The target is a CENP-V/GFA domain-containing protein from Pseudomonadota.

Target sequence: MSDIYQGSCLCTAVRYELQTAPKAVSHCHCSQCRKGHGALFATYGSVPRGALRILEGADYLTEYPSSESVLRAFCARCGSSLFWSRSQGEFADWISVALATLDTPFTPQKHKHIHLDSAVHGYPHT

Starting nanobody, numbered sequentially along the chain: QVQLVESGGGLVQAGGTLKLSCAASGSDIDDYLMAWYRQAPGKQRELVASIDFFDGTRYADSVKGRFTISKDNAENTLYLRMNSLKPEDTAVYYCKASEDLHEEVEGYWGQGTQVTVSS

Structure prediction before any mutation:
Amino acid sequence: MSDIYQGSCLCTAVRYELQTAPKAVSHCHCSQCRKGHGALFATYGSVPRGALRILEGADYLTEYPSSESVLRAFCARCGSSLFWSRSQGEFADWISVALATLDTPFTPQKHKHIHLDSAVHGYPHT
Amino acid sequence: QVQLVESGGGLVQAGGTLKLSCAASGSDIDDYLMAWYRQAPGKQRELVASIDFFDGTRYADSVKGRFTISKDNAENTLYLRMNSLKPEDTAVYYCKASEDLHEEVEGYWGQGTQVTVSS
């Protein structure tokens, strides 16, 4: 059994590793997540910042401050959205990973949909 | 939904010890980032200590070395052991449970328990 999870951006220039399984898994339907990913919602899981290692391509990581305290990291080469974090507050020592970019299989024990009031109508999202 | 009830506050002399409890019901505290906050009159509420999903602990500089956060999953209870109390520690202490980094909705809060430290 492995507690190591690897992931990458679309062009594979950025490769990363999680040294523990993500927790606090959510499917976020807010407008920033939808626009940031070009998707109906974004699915994140979170680890302590120290559990995330960038194996390759750190120079391609670009951060966008989407609000006062939120930073969104993406690959500058291919545009893949990879990480989400807060710069302050009780979760400042944590980082969220776009789970769709994991290459290692991961099935969360618990997960939930959030910001459904901002969800796009007419699409299934159970 | 989790409900939180704090207890264990009171009046204590400087240098003394108190142990605060936060009894949780409705959900397991192990599913949350648990924290203690405090608010002195006229001040903003401030983080005192937290214990995360992996039992990692974090403390405000003003309490480091004096306070210890812990939890007991069997009792579904969060604790704050406060040693070497100072008058500056006087505040209402609140228990908080947070379940998600991405929601900007406030977490779940207890009612608070008063701690008063006299010289």
């Amino acid at each position: 059994m492995s507690d190591i999870y690897q992931g990458s951006c679309l062009c594979t220039a950025v490769r990363y590793e999680l040294q523990t399984a993500p927790k606090a898994v959510s499917h976020c339907h807010c407008s920033q997540c939808r626009k940031g990913h070009g998707a109906l919602f974004a699915t994140y899981g979170s680890v302590p910042r120290g559990a995330l290692r960038i194996l390759e391509g750190a120079d391609y990581l670009t951060e966008y401050p989407s609000s006062e305290s939120v930073l969104r990291a993406f690959c500058a080469r291919c545009g893949s959205s990879l990480f989400w974090s807060r710069s302050q507050g009780e979760f400042a020592d944590w980082i969220s990973v776009a789970l769709a970019t994991l290459d290692t299989p991961f099935t969360p024990q618990k997960h939930k949909h959030i910001h459904l009031d901002s969800a796009v109508h007419g699409y299934p999202h159970t | 939904q989790v409900q939180l009830v704090e207890s264990g506050g009171g009046l204590v002399q400087a240098g003394g010890t108190l142990k605060l409890s936060c009894a949780a019901s409705g959900s397991d505290i192990d599913d949350y980032l648990m924290a203690w906050y405090r608010q002195a009159p006229g001040k903003q509420r401030e983080l005192v200590a937290s214990i995360d999903f992996f039992d990692g602990t974090r403390y405000a500089d003003s309490v480091k070395g004096r306070f210890t956060i812990s939890k007991d999953n069997a009792e579904n209870t969060l604790y704050l052991r406060m040693n070497s109390l100072k008058p500056e520690d006087t505040a209402v202490y609140y228990c908080k449970a947070s379940e998600d980094l991405h929601e900007e909705v406030e977490g779940y809060w207890g009612q608070g328990t008063q701690v008063t430290v006299s010289s």

All structures and outcomes here are computed predictions, and none has been tested by experiment.

## Variant 1

Q: Should F54L, E103S and E106Y be avoided in the starting design?

A: No, together they boost predicted binding. In CDR2, L54 keeps the packing that F54 had against target K23, P48 and W94, losing only T20. In CDR3, S103 gives up a salt bridge to target K112, which binder D100 takes over, while position 106 makes no steady contact before or after. The contacts do not reveal which substitution helps. All three carry forward into the template, the best design so far.

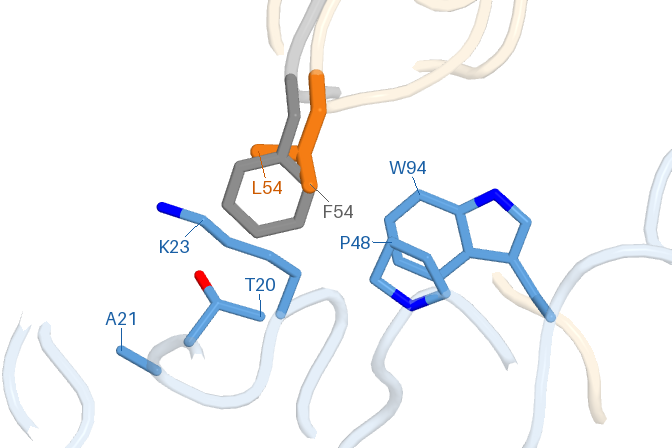
F54L near target K23, P48 and W94, with the old side chain gray, the new one orange and target residues blue. Throughout, dashed lines are the polar contacts of just the one model drawn; the description keeps to bonds found in a majority of the models.

## Variant 2

Q: Is a gain, a loss or no change predicted from K96R, D100S and L101D in CDR3?

A: Essentially no change, though the pose shifts. R96 preserves the salt bridge to target E90. S100 trades target K112 for a hydrogen bond to R86, and D101 exchanges leucine's largely aromatic contacts for a hydrogen bond to target H115. New polar contacts may offset the lost packing. The template stays.

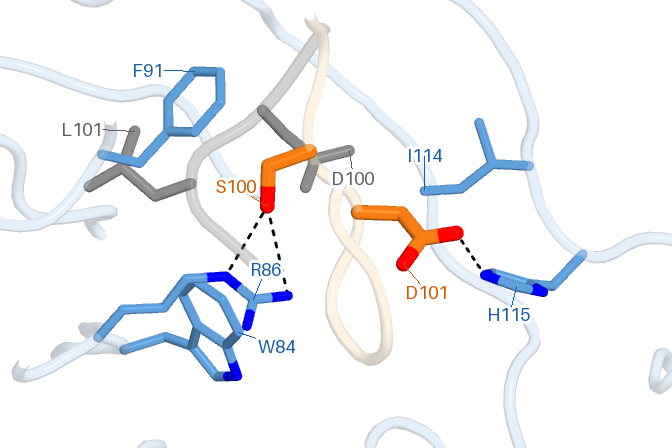
L101D and D100S near target W84, R86, F91 and H115, with the old binder laid onto the new pose.

## Variant 3

Q: Do R58N, D100E and H102P hurt or help predicted binding?

A: Neither, and again the pose moves. N58 in CDR2 loses arginine's bonds to target G89 and D93. In CDR3, E100 pairs with target R86 instead of K112, while P102 gives up histidine's hydrogen bonds and rests against target C28, C33 and W84. Gains and losses apparently balance, and the template is kept.

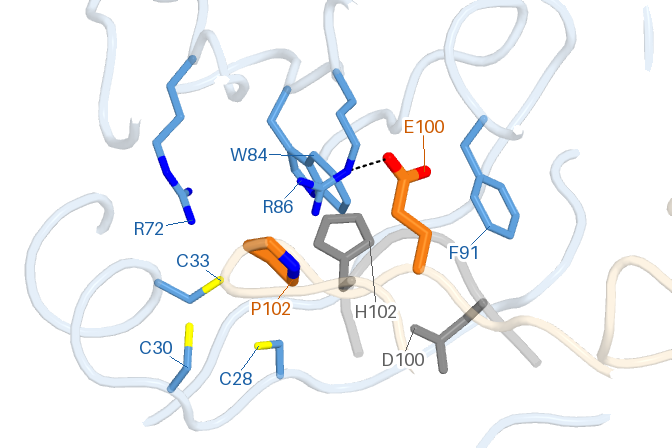
H102P and D100E near target C28, C33, W84, R86 and F91.

## Variant 4

Q: Should L33I, L54Q and R58T be avoided?

A: As a set, yes: predicted binding drops sharply, and no reliable pose emerges. In the template, L33 of CDR1 lies against target E90 and F91, L54 against K23, P48 and W94, and R58 pairs with D93. Polar glutamine may suit the P48 and W94 surface poorly, but without a trustworthy structure the cause remains open. None is retained.

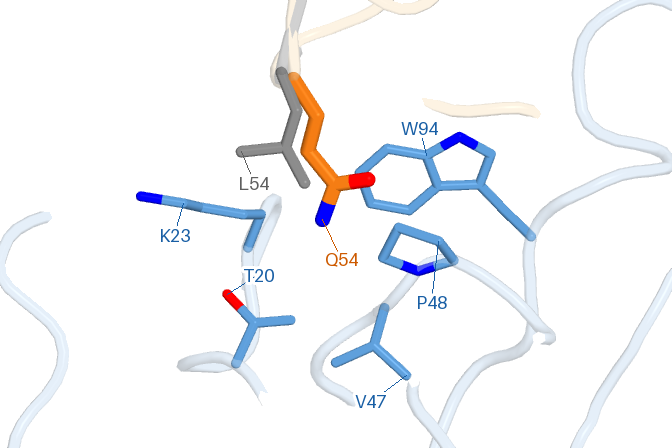
L54Q near target K23, P48 and W94, with the variant laid onto the template's pose.

## Variant 5

Q: What is expected from L101A, H102L and V105L in CDR3: gain, loss or no change?

A: A gain. A101 releases target S46 and W94 but keeps W84, F91 and a backbone hydrogen bond to R86. L102 loses histidine's hydrogen bond to target S96, still packs against Y44 and W84, and adds C28. Position 105 has no steady contact either way. Leucine plausibly suits this aromatic and cysteine surface, especially beside a smaller neighbor, though the effects cannot be separated. This becomes the template.

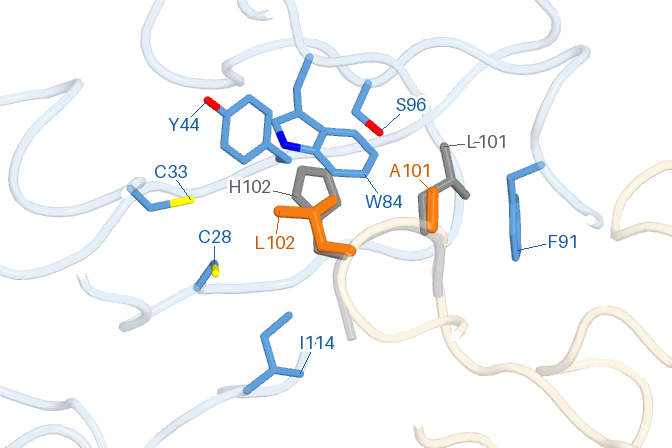
H102L and L101A near target C28, Y44, W84, F91 and S96.

## Variant 6

Q: Say whether D31G, L33R and S98F hurt or help in the model.

A: They hurt badly, leaving the binder's placement uncertain. Glycine cannot make the salt bridge from CDR1's D31 to target K110. L33 and CDR3's S98 both sit against target F91, with S98 also hydrogen bonding to E90, so arginine and phenylalanine may crowd that spot. No single substitution can be blamed, and the template stands.

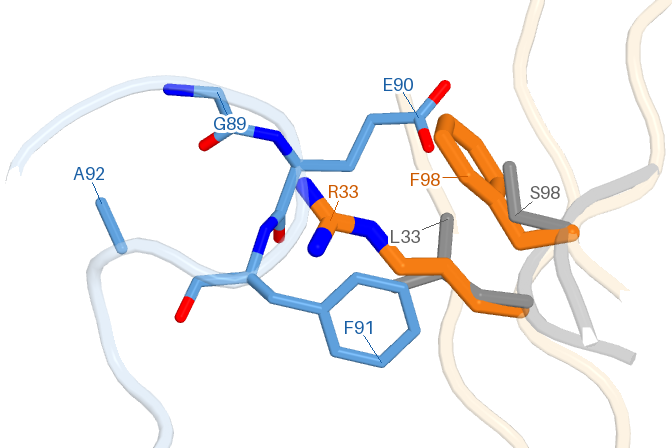
L33R and S98F near target E90 and F91, with the variant laid onto the template's pose.

## Variant 7

Q: Is A101P a substitution to avoid?

A: No, it strengthens predicted binding. Proline keeps alanine's contacts with target W84 and F91 and adds S46. The backbone hydrogen bond to target R86 disappears, as does the bond from binder D100 to target S26. The compact ring probably fits the space well and may stiffen CDR3, outweighing those losses. P101 joins the template.

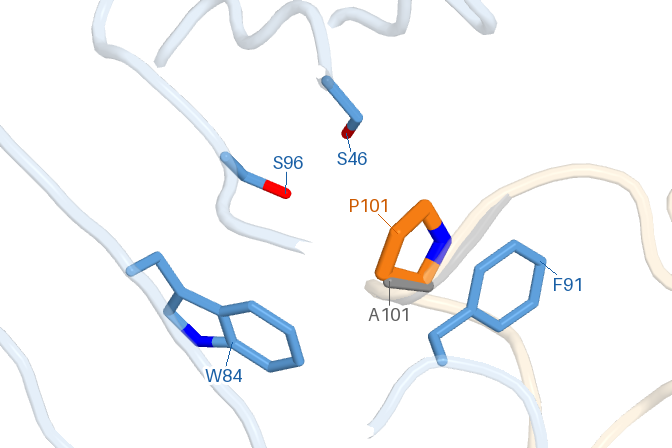
A101P near target S46, W84, F91 and S96.

## Variant 8

Q: Does the model give a gain, a loss or no change for D52N?

A: A large loss. This CDR2 residue still touches target W94 but no longer hydrogen bonds to it, and binder E104 loses its packing against target G89, E90 and F91. A carboxylate is a better acceptor for tryptophan's ring NH than an amide, which may matter in this pose, although the shifted variants 2 and 3 managed without the bond. D52 stays.

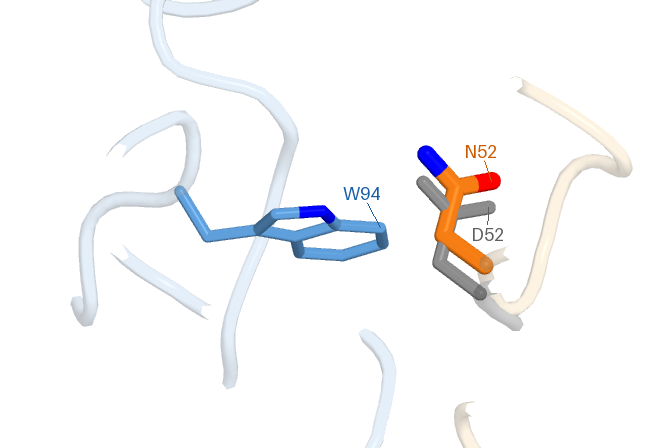
D52N beside target W94.

## Variant 9

Q: Is E104M predicted to hurt or help?

A: It hurts. In CDR3, E104 forms a salt bridge with target R86, lies along the G89 to F91 loop and hydrogen bonds to the backbone of E90. Methionine only packs against R86. Those polar bonds seem worth more than relief from the like charge of nearby E90, so the template keeps E104.

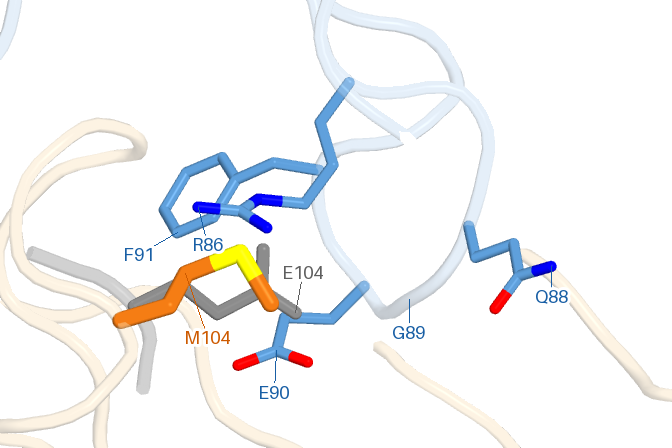
E104M near target R86, G89, E90 and F91.

## Variant 10

Q: Should S98E be avoided?

A: Yes, modelled binding falls steeply. Serine donates a hydrogen bond to target E90, whereas glutamate brings a negative charge up to it. Packing on target F91 survives, but binder E104 loses contact with E90 and F91. Repulsion in an already acidic spot is the likely cause. S98 remains.

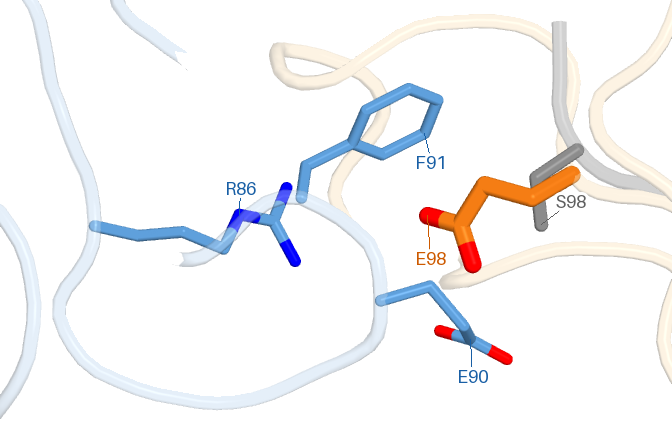
S98E near target R86, E90 and F91.

## Variant 11

Q: Gain, loss or no change in predicted binding from F53I, L54V and S98N?

A: A large loss. In CDR2, I53 holds target K23, F91 and W94 but loses A24, and V54 holds W94 but loses P48. N98 reproduces serine's contacts with target E90 and F91. The smaller CDR2 side chains may cover the hydrophobic surface too thinly, though a cost from N98 cannot be excluded. The template is unchanged.

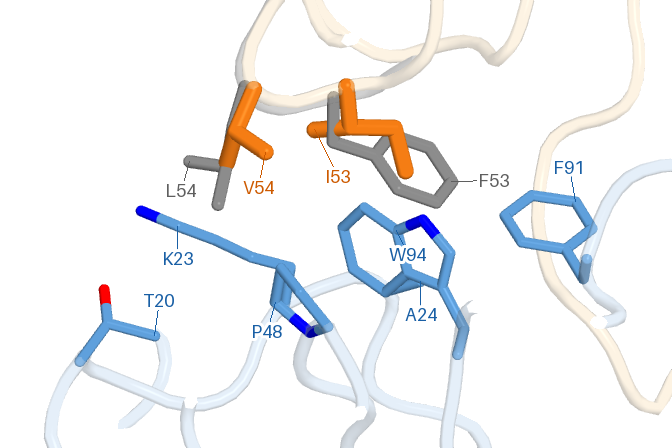
F53I and L54V near target K23, A24, P48, F91 and W94.

## Variant 12

Q: Say whether D52Y, R58K and L102Y are expected to hurt or help.

A: They hurt greatly. Y102 leaves target C28 and adds hydrogen bonds to S46, S96 and the A24 backbone. However, Y52 loses the hydrogen bond to target W94, K58 keeps D93 but loses G89, and binder F53 and L54 both shed packing. Disruption of CDR2 may outweigh anything Y102 offers, consistent with D52N. The set is dropped.

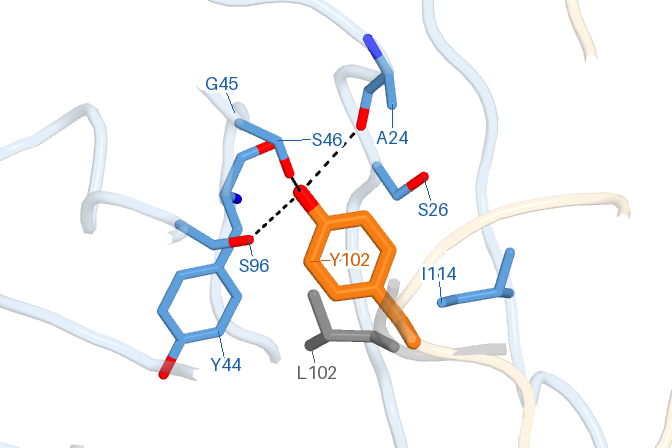
L102Y near target A24, S26, Y44, S46 and S96.

## Variant 13

Q: Are E99D, D100Y and Y106Q in CDR3 best avoided?

A: Together, yes: predicted binding drops. The shorter D99 no longer reaches target K112, and Q106 only grazes H115, where tyrosine has come to rest in this template. Y100 spreads over target A24 to S26, K112 and I114, which aspartate hardly engaged, but binder P101 loses target S46 and W84. The bulky ring may pull the loop from its seat. The template is retained.

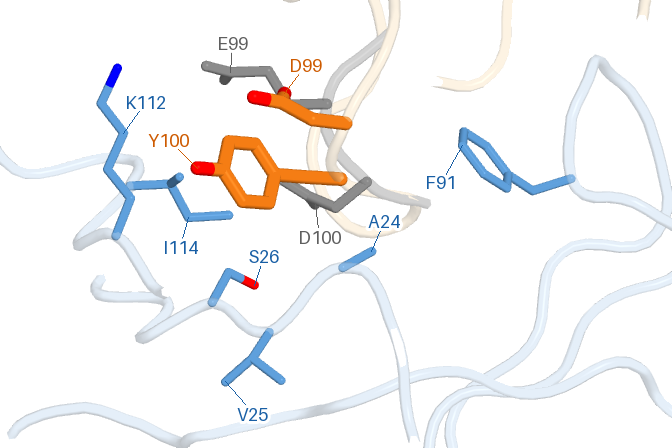
D100Y and E99D near target A24, V25, S26, K112 and I114.

## Variant 14

Q: Does P101L bring a computed gain, loss or no change?

A: A large loss. Leucine keeps proline's contacts with target S46, W84 and F91 and reaches W94 and I95 too, so lost packing here is not the explanation. Earlier templates carried L101, but beside H102. Next to L102 it may crowd the site, or the loop may miss proline's rigidity. P101 stays.

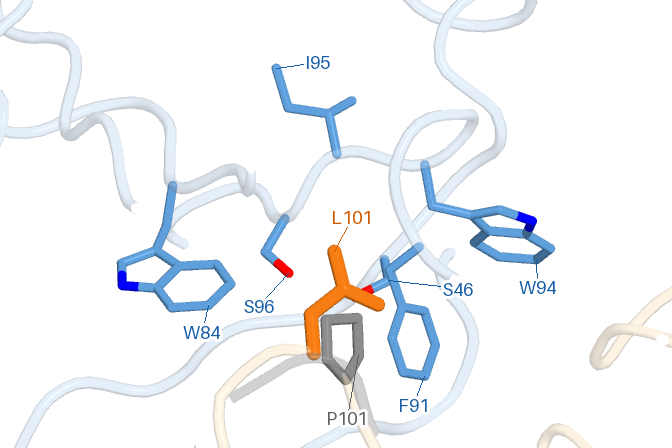
P101L near target S46, W84, F91, W94 and I95.

## Variant 15

Q: Do F53N, D100N and L102F hurt or help the modelled interaction?

A: They hurt severely, and the model cannot place the binder with confidence. Asparagine removes the F53 ring that covered target K23, A24, F91 and W94, and F102 brings more bulk to where leucine met C28, Y44 and W84. D100 had little contact to lose. Positions 53 and 102 are the likelier causes, but this is inference. Nothing carries forward.

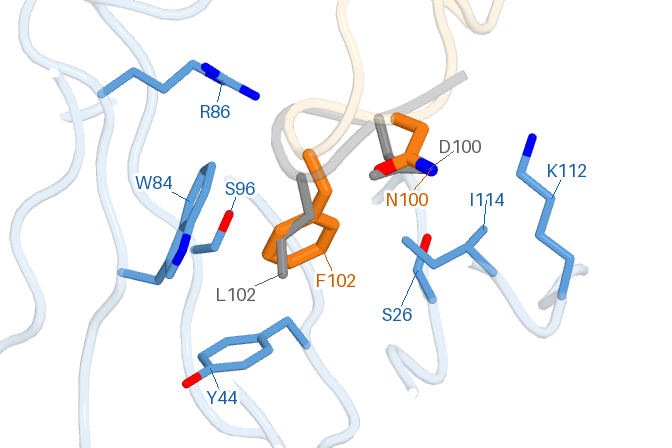
L102F and D100N near target S26, Y44, W84 and I114, among others.

## Variant 16

Q: Should D100T, L105E and Y106L in CDR3 be avoided?

A: Not necessarily; they are about neutral for predicted binding. T100 brushes the same target residues as aspartate, and L106 takes over tyrosine's packing against target H115. E105 makes a salt bridge to target R86, which leucine scarcely touched, without a net benefit. These positions appear tolerant, and the template stands.

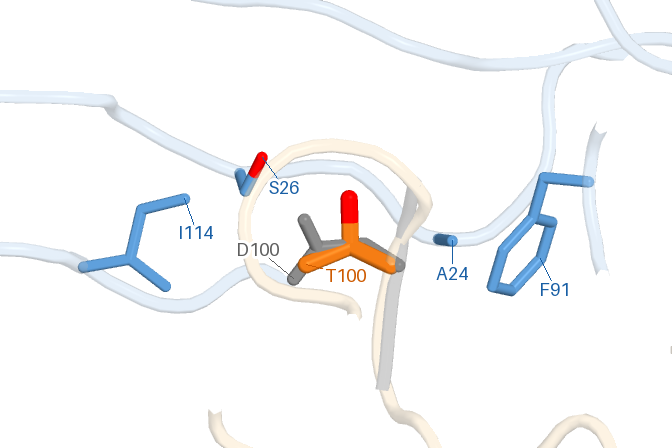
D100T near target A24, S26, F91 and I114.

## Variant 17

Q: Is the prediction for L33H, K96L and E104D a gain, a loss or no change?

A: A large loss. H33 keeps leucine's packing and adds a hydrogen bond to target E90, but L96 forfeits the salt bridge to that residue. The shorter D104 leaves target R86 and the G89 to F91 loop for H115. Binder D52 and R58 also lose their hydrogen bonds to target W94 and G89. Removing both salt bridges probably loosens the hold on this loop. The template is kept.

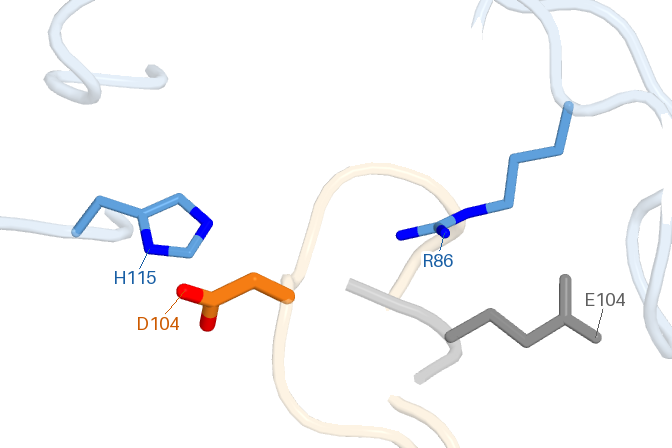
E104D near target R86 and H115, with the old binder laid onto the new pose.

## What the target wants

The best design is variant 7, with a confidently modelled interface and far better predicted binding than the start. It carries F54L, L101P, H102L, E103S, V105L and E106Y.

Final sequence: QVQLVESGGGLVQAGGTLKLSCAASGSDIDDYLMAWYRQAPGKQRELVASIDFLDGTRYADSVKGRFTISKDNAENTLYLRMNSLKPEDTAVYYCKASEDPLSELYGYWGQGTQVTVSS

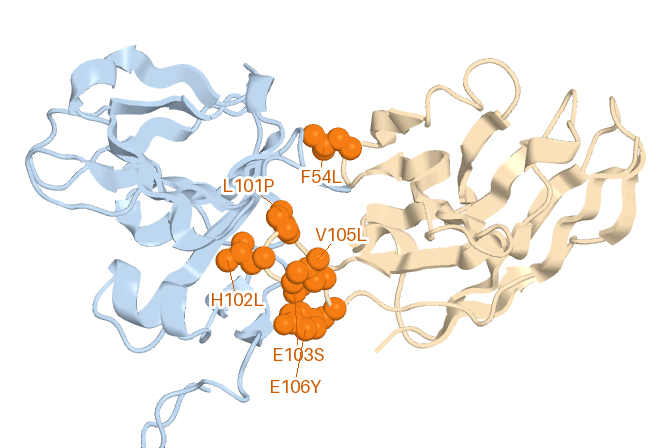
The final complex, with the target pale blue, the binder pale orange and side chains that differ from the start as orange spheres.

The predictions favor compact nonpolar side chains at the CDR3 tip: proline at 101 against target S46, W84 and F91, and leucine at 102 against target C28, Y44 and W84. In CDR2, they favor F53 and L54 covering target W94 and its surroundings, with D52 accepting a hydrogen bond from it.

Around target E90, the favored arrangement is a positive charge at binder 96, hydrogen bond donors at Y37 and S98, and L33 packed alongside. Position 104 does best with glutamate, which reaches target R86. Binder D31 and R58 add salt bridges to target K110 and D93, though neither was tested alone. Positions 100, 105 and 106 appear more forgiving.

The clearest substitutions to avoid in this design, each predicted to weaken binding on its own, are D52N, S98E, P101L and E104M. Smaller or polar residues at 53 and 54 and aromatic rings at 100 and 102 also fare poorly, but only appear alongside other changes. Overall, the predictions favor snug fit and matched charges over simply adding contacts.